Researcher: The CYTH domain-containing protein from Rhodoblastus gives a binder an awkward mix to satisfy. Arginines and acidic residues sit right beside leucines and a phenylalanine, and much of the patch is loop, with backbone groups exposed between the side chains. A binder has to cover the greasy parts without stranding charge or leaving polar groups unpaired. The starting point is an 83-residue helical minibinder.
Target sequence: MNVEIERKFLLRTNDWRAEVVDVERYRDGLIAETGCGKVRVRLADSFASLTVKSPATGLARHEFEYPISRSDAELMLTTMCGDMVAQKLRHRVIHEGFEWTVDVYEKRLAGIALAEIELDHEDQHIPLPPWVGAEVTGDARFHKRNMMRLSLASAAPLTVEDLLGLAFLAHA
Starting binder: PSEAEIKKAKAAAEVYYDMAKQLVDNSKNVEEFGEKLGQLMAFMIKLGHDLALEYFTELLKSPEFQQMLAELEEKARENAANQ

Folding the sequences together gives this model.
């Protein structure tokens, strides 16, 4: 099935760290983006992949992921992504039987952390852990591309507090 | 400014332009949009994105954006007539 359905949240506390079952560093590069989709390369500790994604409609988007060699991924990251390479630690977190990911960004986006959960269908009820904060699903402030572009225009690292200063976008 | 700085500023300006379009869609009238736009521009200055602000301002002059503002004005008049 090539449909990804997910919800995204800010973190309220660090209590999720006690529930981590796995951690892996990712380097994600944006190769191309159009109004109809994007192509990304991912190099992780244990694998490398090329991913094609559609824009989201509601919570859902089409996602096509293809394994590639680590050497190909490294070459794509260094030659085809420019400055649009984000680095993060992806933590796999199990809470009440549900698998969450908590991404802690590094390098240019250091200080940003976001929780995500993939759903089986859009109406799925999930128990929210006490460590999640406000939902930011579909919030353009927290799209990785946008965070990277804003960060690259700044001398200092972009923070969650900076992005929250645009709160009027979330509730307008 | 260098060629690289211009490229980064234009990319940031595109992000801010998309945010401005979202502000128009989520505002009840031009006055409310103007207040939010002022906050957005102040944010750019606070982050030191002055060059991006210059490119952003040019994008607001585009026919696309001006049409969006005109549609907001018409919607606001319709809502006022329904009060």
């Amino acid at each position: 099935m090539n449909v990804e359905i997910e919800r995204k949240f800010l973190l309220r506390t660090n209590d999720w760290r006690a529930e981590v079952v796995d951690v892996e560093r990712y380097r994600d590069g944006l190769i191309a983006e159009t109004g109809c989709g994007k192509v990304r390369v991912r190099l992780a500790d244990s694998f490398a992949s090329l991913t094609v994604k559609s824009p989201a409609t509601g919570l859902a988007r089409h996602e096509f992921e293809y394994p590639i060699s680590r050497s190909d991924a490294e070459l794509m990251l260094t030659t085809m992504c420019g400055d649009m390479v984000a680095q993060k630690l992806r933590h796999r977190v199990i809470h009440e039987g549900f698998e969450w990911t908590v991404d802690v960004y590094e390098k240019r986006l250091a200080g940003i952390a976001l929780a995500e959960i993939e759903l089986d269908h859009e109406d799925q009820h999930i128990p929210l852990p006490p460590w999640v904060g406000a939902e930011v699903t579909g919030d353009a402030r927290f799209h990785k591309r946008n965070m990277m572009r804003l960060s690259l225009a700044s001398a200092a690292p972009l923070t969650v507090e900076d992005l929250l200063g645009l709160a009027f976008l979330a509730h307008a | 400014p260098s060629e690289a700085e211009i490229k980064k500023a234009k990319a940031a300006a595109e992000v801010y332009y998309d945010m401005a379009k979202q502000l128009v869609d989520n505002s009840k009238n031009v006055e409310e949009f103007g207040e939010k736009l002022g906050q957005l521009m102040a944010f750019m200055i606070k982050l030191g994105h002055d060059l991006a602000l210059e490119y952003f301002t040019e994008l607001l002059k585009s026919p696309e954006f001006q049409q969006m503002l005109a549609e907001l004005e018409e919607k606001a008049r319709e809502n006022a007539a329904n009060q």

Modeller: Everything here is computed, not measured: the complexes are predicted structures, and each binding effect is judged from how good the predicted interface looks. In the starting model, helix 1 of the binder does most of the work. K8 pairs with the target's D83, E14 with R149 and D18 with R145, while V15, Y16, M19 and L23 cover nonpolar surface from L150 to L169. Helix 2 adds F43 and L47 near D162, and H49, at the start of helix 3, hydrogen-bonds around L150 and S154.

Researcher: Round one is F to Y at position 43. The binder's F43, on helix 2, lies against the target's D162 and L166. Is the replacement positive, negative or null for affinity?

Modeller: Positive, most likely, and it becomes the incumbent. Y43 keeps the contacts with D162 and L166, adds G165, and hydrogen-bonds to the backbone of D162. The likely reason is that tyrosine keeps the aromatic ring while its hydroxyl gives a polar neighbour something to pair with.

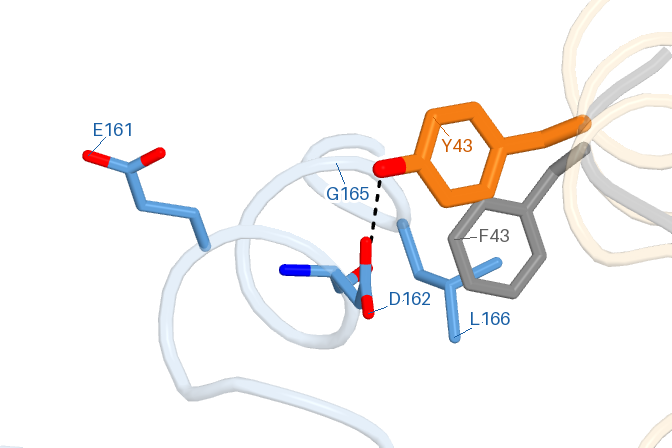
F to Y at position 43, with the old side chain in gray, the new one in orange and the target's E161, D162, G165 and L166 in blue. These views use one predicted model apiece and draw its polar contacts as dashes; the text follows the consensus of the predictions, so the two can differ.

Researcher: Round two changes two residues: L to N at position 23 and H to F at position 49. L23 covers the target's F168 and L169. H49 touches L150, A153 and S154, with hydrogen bonds to the S154 side chain and to the backbone of L150 and S154. Is binding preserved, improved or reduced?

Modeller: Reduced, and by a wide margin in the prediction, so the incumbent stays. The model can't place either new side chain dependably against the target. Both swaps look mismatched: asparagine is polar where L23 meets greasy surface, and phenylalanine's side chain can't make the hydrogen bonds that H49 makes. The round doesn't show which matters more.

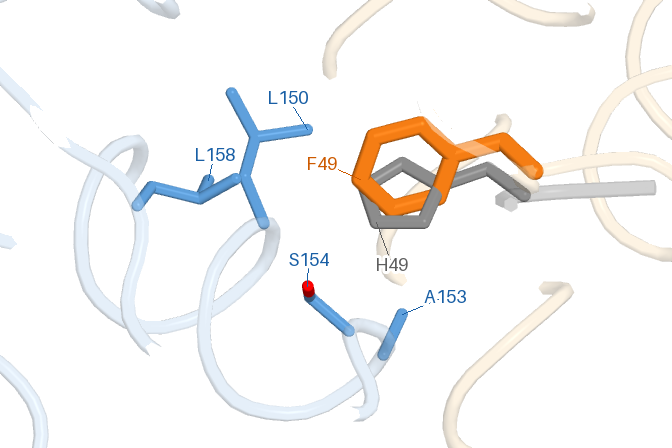
H to F at position 49, near the target's L150, A153, S154 and L158.

Researcher: Next, K to E at position 8 together with M to N at position 19. In the incumbent, K8 rests on the target's L152, close to D83, and M19 covers R141, L166 and L169. What's the verdict?

Modeller: Unfavourable, with much weaker binding predicted. E8 still touches L152 but now holds a negative charge near the negative D83. N19 keeps only a contact with F168. Repulsion at one end and lost nonpolar cover at the other could each contribute, and the pair can't be separated.

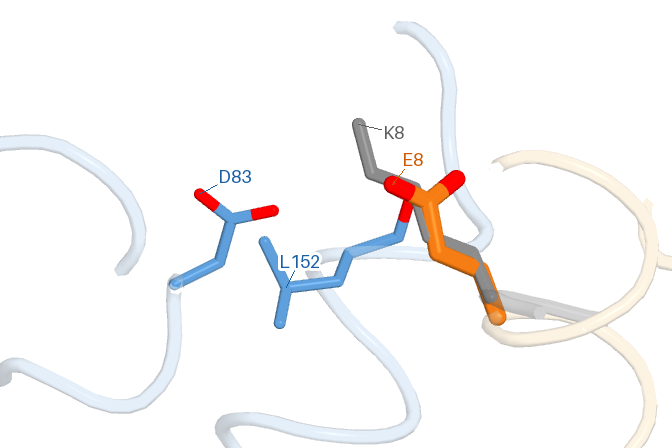
K to E at position 8, near the target's D83 and L152.

Researcher: Round four pairs A to S at position 12 with Y to F at position 16. A12 only grazes the target's R149, L150 and A153, while Y16 lies on L150 and L166. Could this give the binder a tighter hold?

Modeller: No, a far looser hold is expected, and the incumbent stands. Neither new residue settles into a reliable position. The contacts don't explain why: both changes are small, and Y16 has no hydrogen bond to the target in the incumbent that phenylalanine would lose.

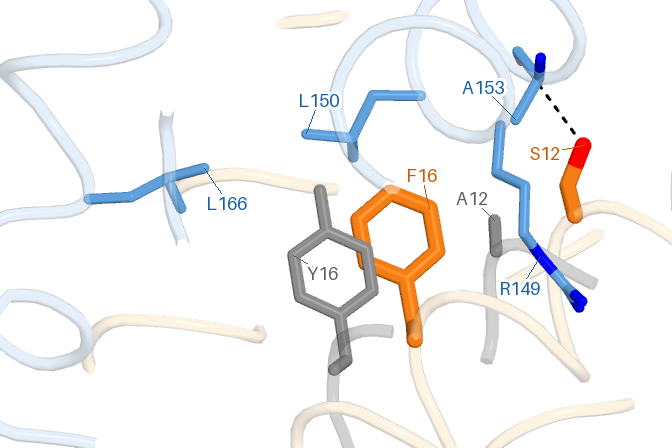
Y to F at position 16 and A to S at position 12, near the target's R149, L150, A153 and L166.

Researcher: Staying on that stretch of helix 1, round five is A to P at position 11 with A to Y at position 12. A11 sits against the target's R149, and A12 is the same light neighbour as before. Does the variant hold on more tightly?

Modeller: Seemingly not; its grip loosens badly in the prediction, and nothing is carried forward. Neither residue can be placed with confidence. Proline disfavours the middle of a helix, and tyrosine is far bulkier than alanine, so either could disturb this face. The round can't say which does.

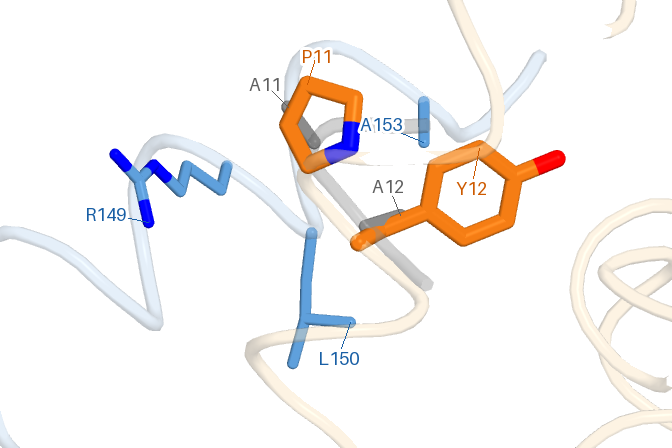
A to Y at position 12 and A to P at position 11, near the target's R149, L150 and A153.

Researcher: Moving to helix 2, I'm thinking about K to R at position 36 with L to M at position 47. K36 has no steady contact with the target in the incumbent, and L47 touches D162. Worth it?

Modeller: Not for binding; no real change is expected, so the incumbent stays. R36 reaches the target's A172, and M47 keeps the contact with D162, though the binder's Y16 loses L166. One plausible reading is that both replacements preserve character: positive for positive, nonpolar for nonpolar.

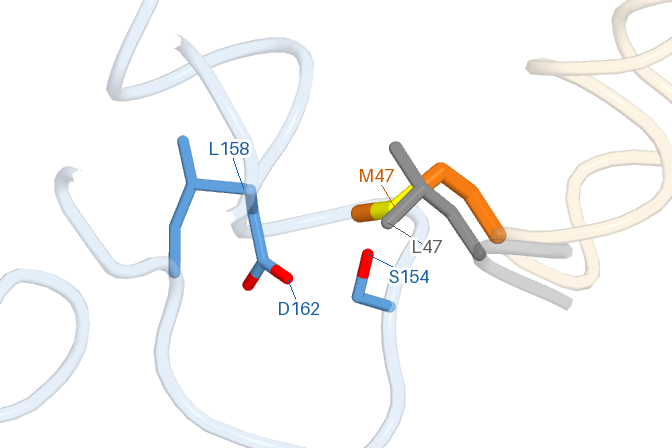
L to M at position 47, near the target's S154, L158 and D162.

Researcher: Then position 47 alone, L to K. L47 touches the target's D162, which is acidic, so a lysine might find a partner there. Positive, negative or null?

Modeller: Negative, most likely, and strongly so. K47 has no dependable placement, and no pairing with D162 appears. Because this is a single replacement, the predicted loss belongs to it. The inference is that a nonpolar side chain matters more here than a possible charge partner.

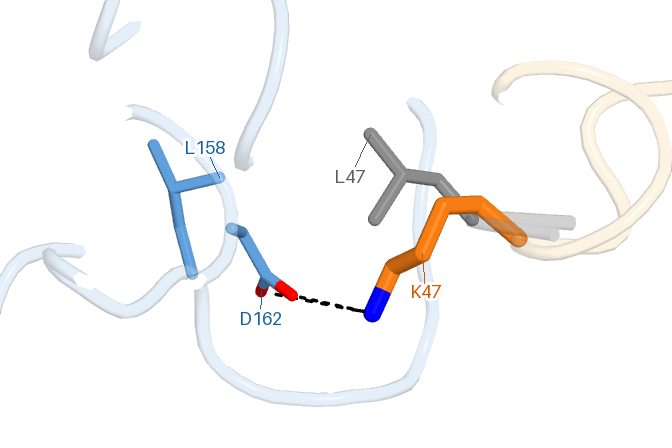
L to K at position 47, near the target's L158 and D162.

Researcher: Round eight is V to A at position 15 with N to Q at position 26. V15 lies against the target's N146, R149 and L150, and N26 just brushes H171. Is binding preserved, improved or reduced?

Modeller: Improved, by prediction, and both replacements join the incumbent. A15 keeps all three of V15's contacts, and Q26 now touches L169. Nearby, the binder's D18 hydrogen-bonds to N146, and Q22 to the backbone of G138 and A140. In exchange, Y43 and H49 lose their hydrogen bonds to the backbone of D162 and L150. The smaller alanine may let helix 1 sit better, but Q26 came along with it, so the credit is shared.

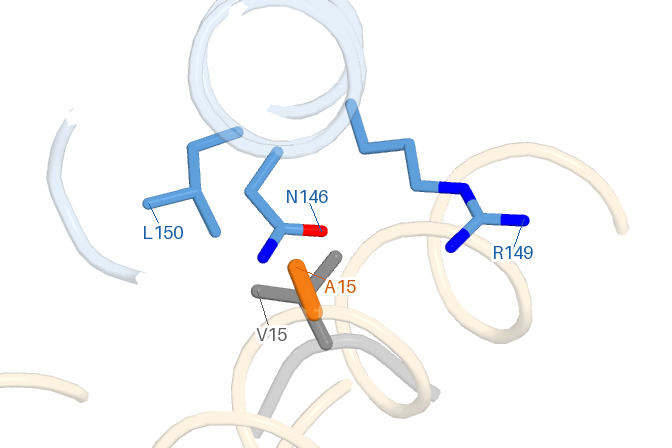
V to A at position 15, near the target's N146, R149 and L150.

Researcher: What if position 15 goes larger, A to I, with L to N at position 47? A15 touches the target's N146, R149 and L150, and L47 now covers both D162 and L166. What's the verdict?

Modeller: Unfavourable, with far weaker binding predicted. The whole pose shifts. I15 moves onto R149, L152 and A153, N47 is left with only glancing contacts, and Y16 trades L150 and L166 for A153. Extra bulk at 15 and a polar group at 47 are both plausible causes, and they remain tangled.

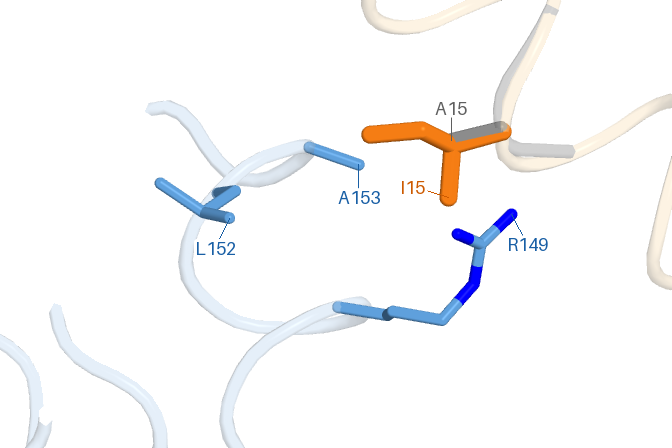
A to I at position 15, with the old binder laid onto the new pose, near the target's R149, L152 and A153.

Researcher: Round ten takes E to D at position 14 and L to F at position 47. E14 has a salt bridge with the target's R149, and L47 covers D162 and L166. Could that tighten the hold?

Modeller: No, a looser hold is predicted, though the drop is less severe than in the round before. D14 hardly reaches R149, although the binder's D18 picks up a salt bridge with it. F47 keeps D162 but not L166, and Y16 and L40 let go of L166 too. Thinner nonpolar cover around L166 is the likelier reason, without proving which replacement is to blame.

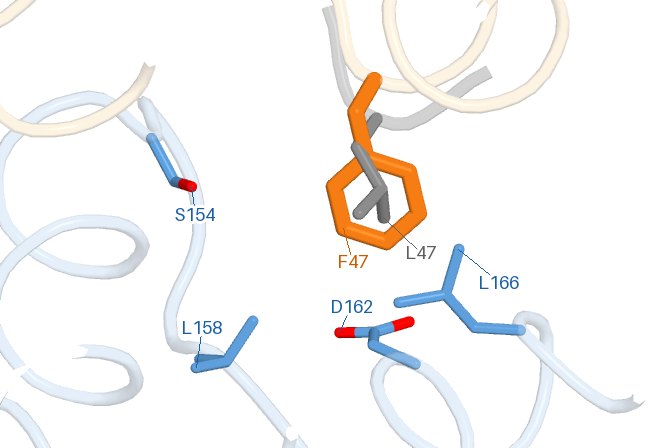
L to F at position 47, near the target's S154, L158, D162 and L166.

Researcher: Back to the top of helix 1: K to H at position 8, with M to A at position 44. K8 only skims the target's D83, L152 and A153 in the incumbent, and M44 has no steady contact. Does this variant hold on more tightly?

Modeller: Seemingly yes, and it becomes the incumbent. H8 hydrogen-bonds to D83 and to the backbone of L152 while lying on L152's side chain. A44 barely meets L166. Elsewhere, D18 forms a salt bridge with R149 and M19 reaches L150. Histidine probably suits the spot because it can offer both polar pairing and a flat ring, but M44A isn't separated from it.

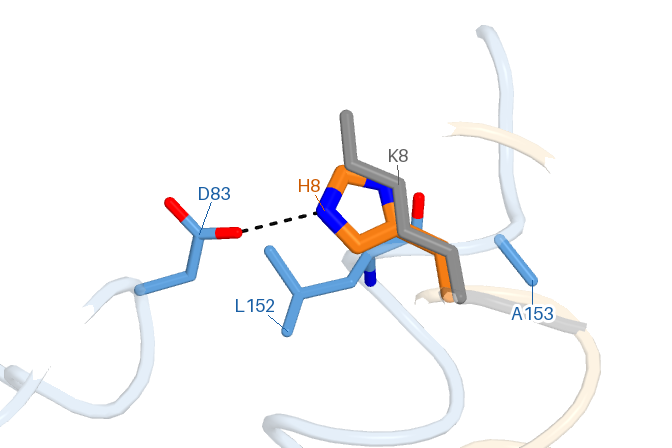
K to H at position 8, near the target's D83, L152 and A153.

Researcher: Thinking about E to W at position 14, alone. E14 now rests against the target's R149, with no salt bridge of its own. Worth it?

Modeller: Not for binding; the prediction stays about level, so the incumbent is kept. W14 scarcely touches R149, and M19 loses F168. Since swapping E14 for something so different costs so little, this position probably contributes little to the incumbent's hold.

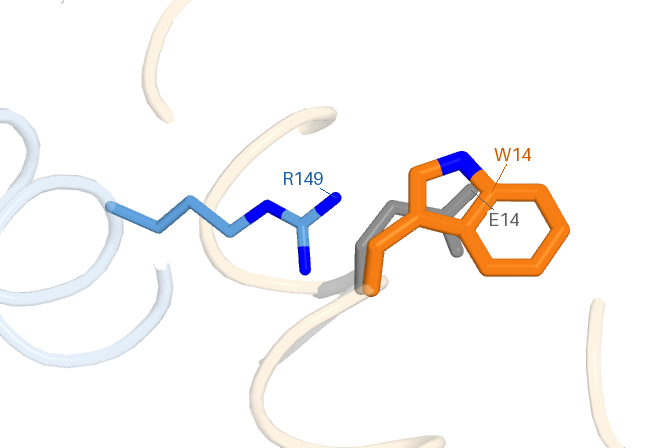
E to W at position 14, near the target's R149.

Researcher: The same position again, E to I, now with M to L at position 19. E14 has its contact with the target's R149, and M19 covers R141, L150, L166 and F168. Positive, negative or null?

Modeller: Null, most likely, and neither is carried forward. I14 stays on R149. L19 touches A140, R141 and L166, while D18 loses its salt bridge with R149 and L23 moves from F168 to L169. At 19, one flexible nonpolar side chain replaces another, which may be why the cover holds up.

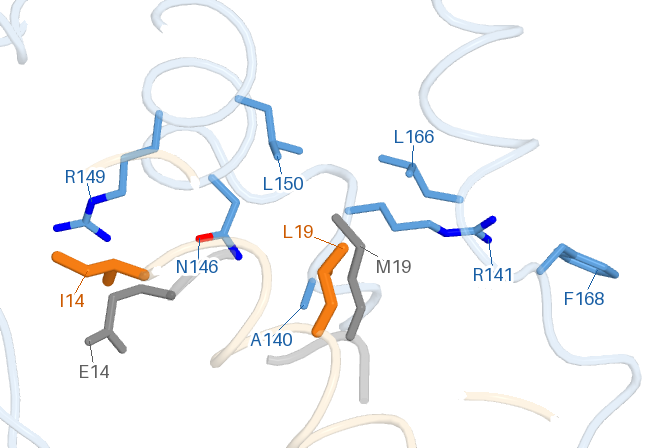
M to L at position 19 and E to I at position 14, near the target's A140, R141, N146, R149, L150, L166 and F168.

Researcher: And E to S at position 14, by itself? The old contact is again the one with the target's R149. Is binding preserved, improved or reduced?

Modeller: Preserved, as far as the prediction can tell, so the incumbent stays. S14 hardly meets R149, and both M19 and L23 lose F168. A small polar residue gives the same level result as a large aromatic one, which again suggests that position 14 isn't carrying much.

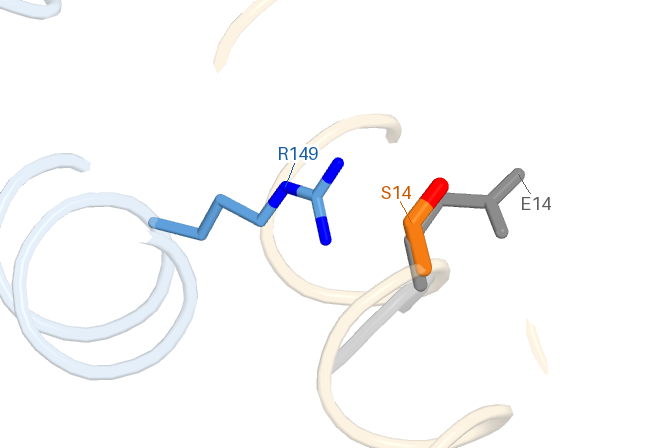
E to S at position 14, near the target's R149.

Researcher: Round fifteen returns to an earlier pair of positions: L to Y at 23 and H to L at 49. L23 lies on the target's F168. H49 touches L150 and A153, and hydrogen-bonds to S154 and the backbone of L150. What's the verdict?

Modeller: Unfavourable, with much weaker binding predicted. Y23 gains a hydrogen bond to the backbone of L166 but gives up F168. L49 still touches A153 and S154, yet both of H49's hydrogen bonds are gone. Losing that polar pairing is a likely part of the cause, though Y23 may share it.

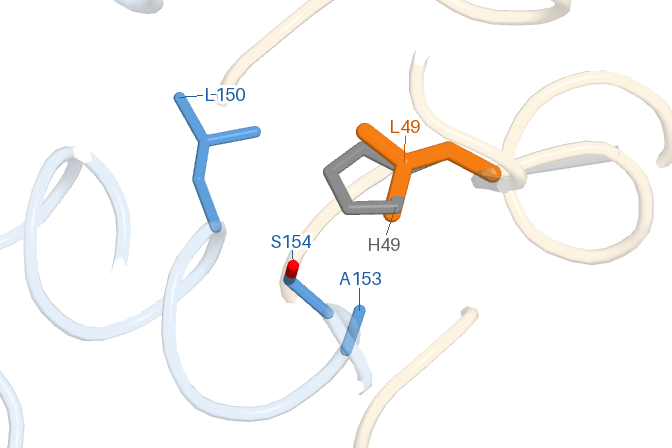
H to L at position 49, near the target's L150, A153 and S154.

Researcher: Round sixteen is K to L at position 7 with L to R at position 47. K7 barely nears the target's D83, and L47 covers D162 and L166. Could arginine give the binder a tighter hold where lysine was tried?

Modeller: No, a far looser hold is predicted, and the incumbent stays. R47 does form a salt bridge with D162 and a hydrogen bond to the backbone of A156, but the nonpolar contact with L166 is gone, as is Y16's. The new polar contacts evidently don't make up for the damage, though L7 came along too.

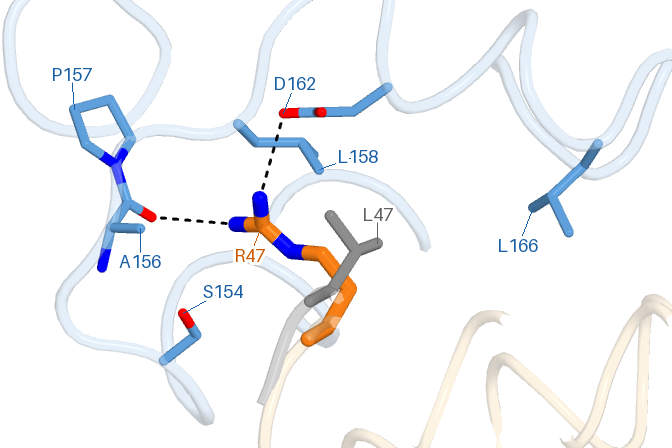
L to R at position 47, near the target's S154, A156, P157, L158, D162 and L166.

Researcher: So which design stands as the overall best?

Modeller: The incumbent from round eleven. It carries F43Y, V15A, N26Q, K8H and M44A, and is predicted to bind far better than the start. Whether it truly binds is unknown.
Final binder: PSEAEIKHAKAAAEAYYDMAKQLVDQSKNVEEFGEKLGQLMAYAIKLGHDLALEYFTELLKSPEFQQMLAELEEKARENAANQ

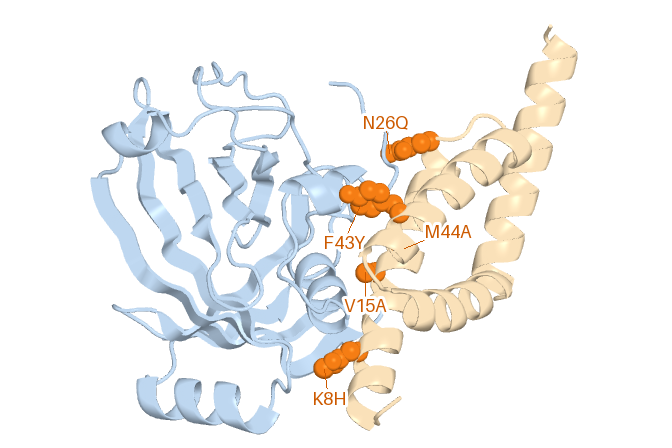
The whole final complex, with the target in pale blue, the binder in pale orange and the side chains that differ from the start as orange spheres.

Researcher: What does this target want from a binder, then?

Modeller: The predictions favor a helix 1 that mixes nonpolar cover with well-placed polar groups. Position 8 meets D83, so histidine fits and a negative charge looks risky, though both were tested alongside other changes. Position 15 seems to want something small: alanine came with a gain and isoleucine with a loss, each in company. Position 19 tolerates methionine or leucine, while asparagine appeared only in a failing pair. D18 and Q22 supply polar contacts with the target's arginines, N146 and loop backbone, but neither was ever varied.

On helix 2, tyrosine at 43 is the clearest gain, since it was tested alone. Position 47 wants leucine, or perhaps methionine, against D162 and L166. Lysine fails there by itself, and arginine, asparagine and phenylalanine all came with losses. H49 is best kept for its hydrogen bonds, and L23 for its cover of F168, although their replacements were only tried together. A11, A12 and Y16 are also safer left alone, with the same caution about paired changes. Position 14 is the freer one: tryptophan and serine each leave the prediction level.

The broad lesson is to match each spot's character, and not to trade nonpolar cover for a salt bridge just because an acidic residue is nearby.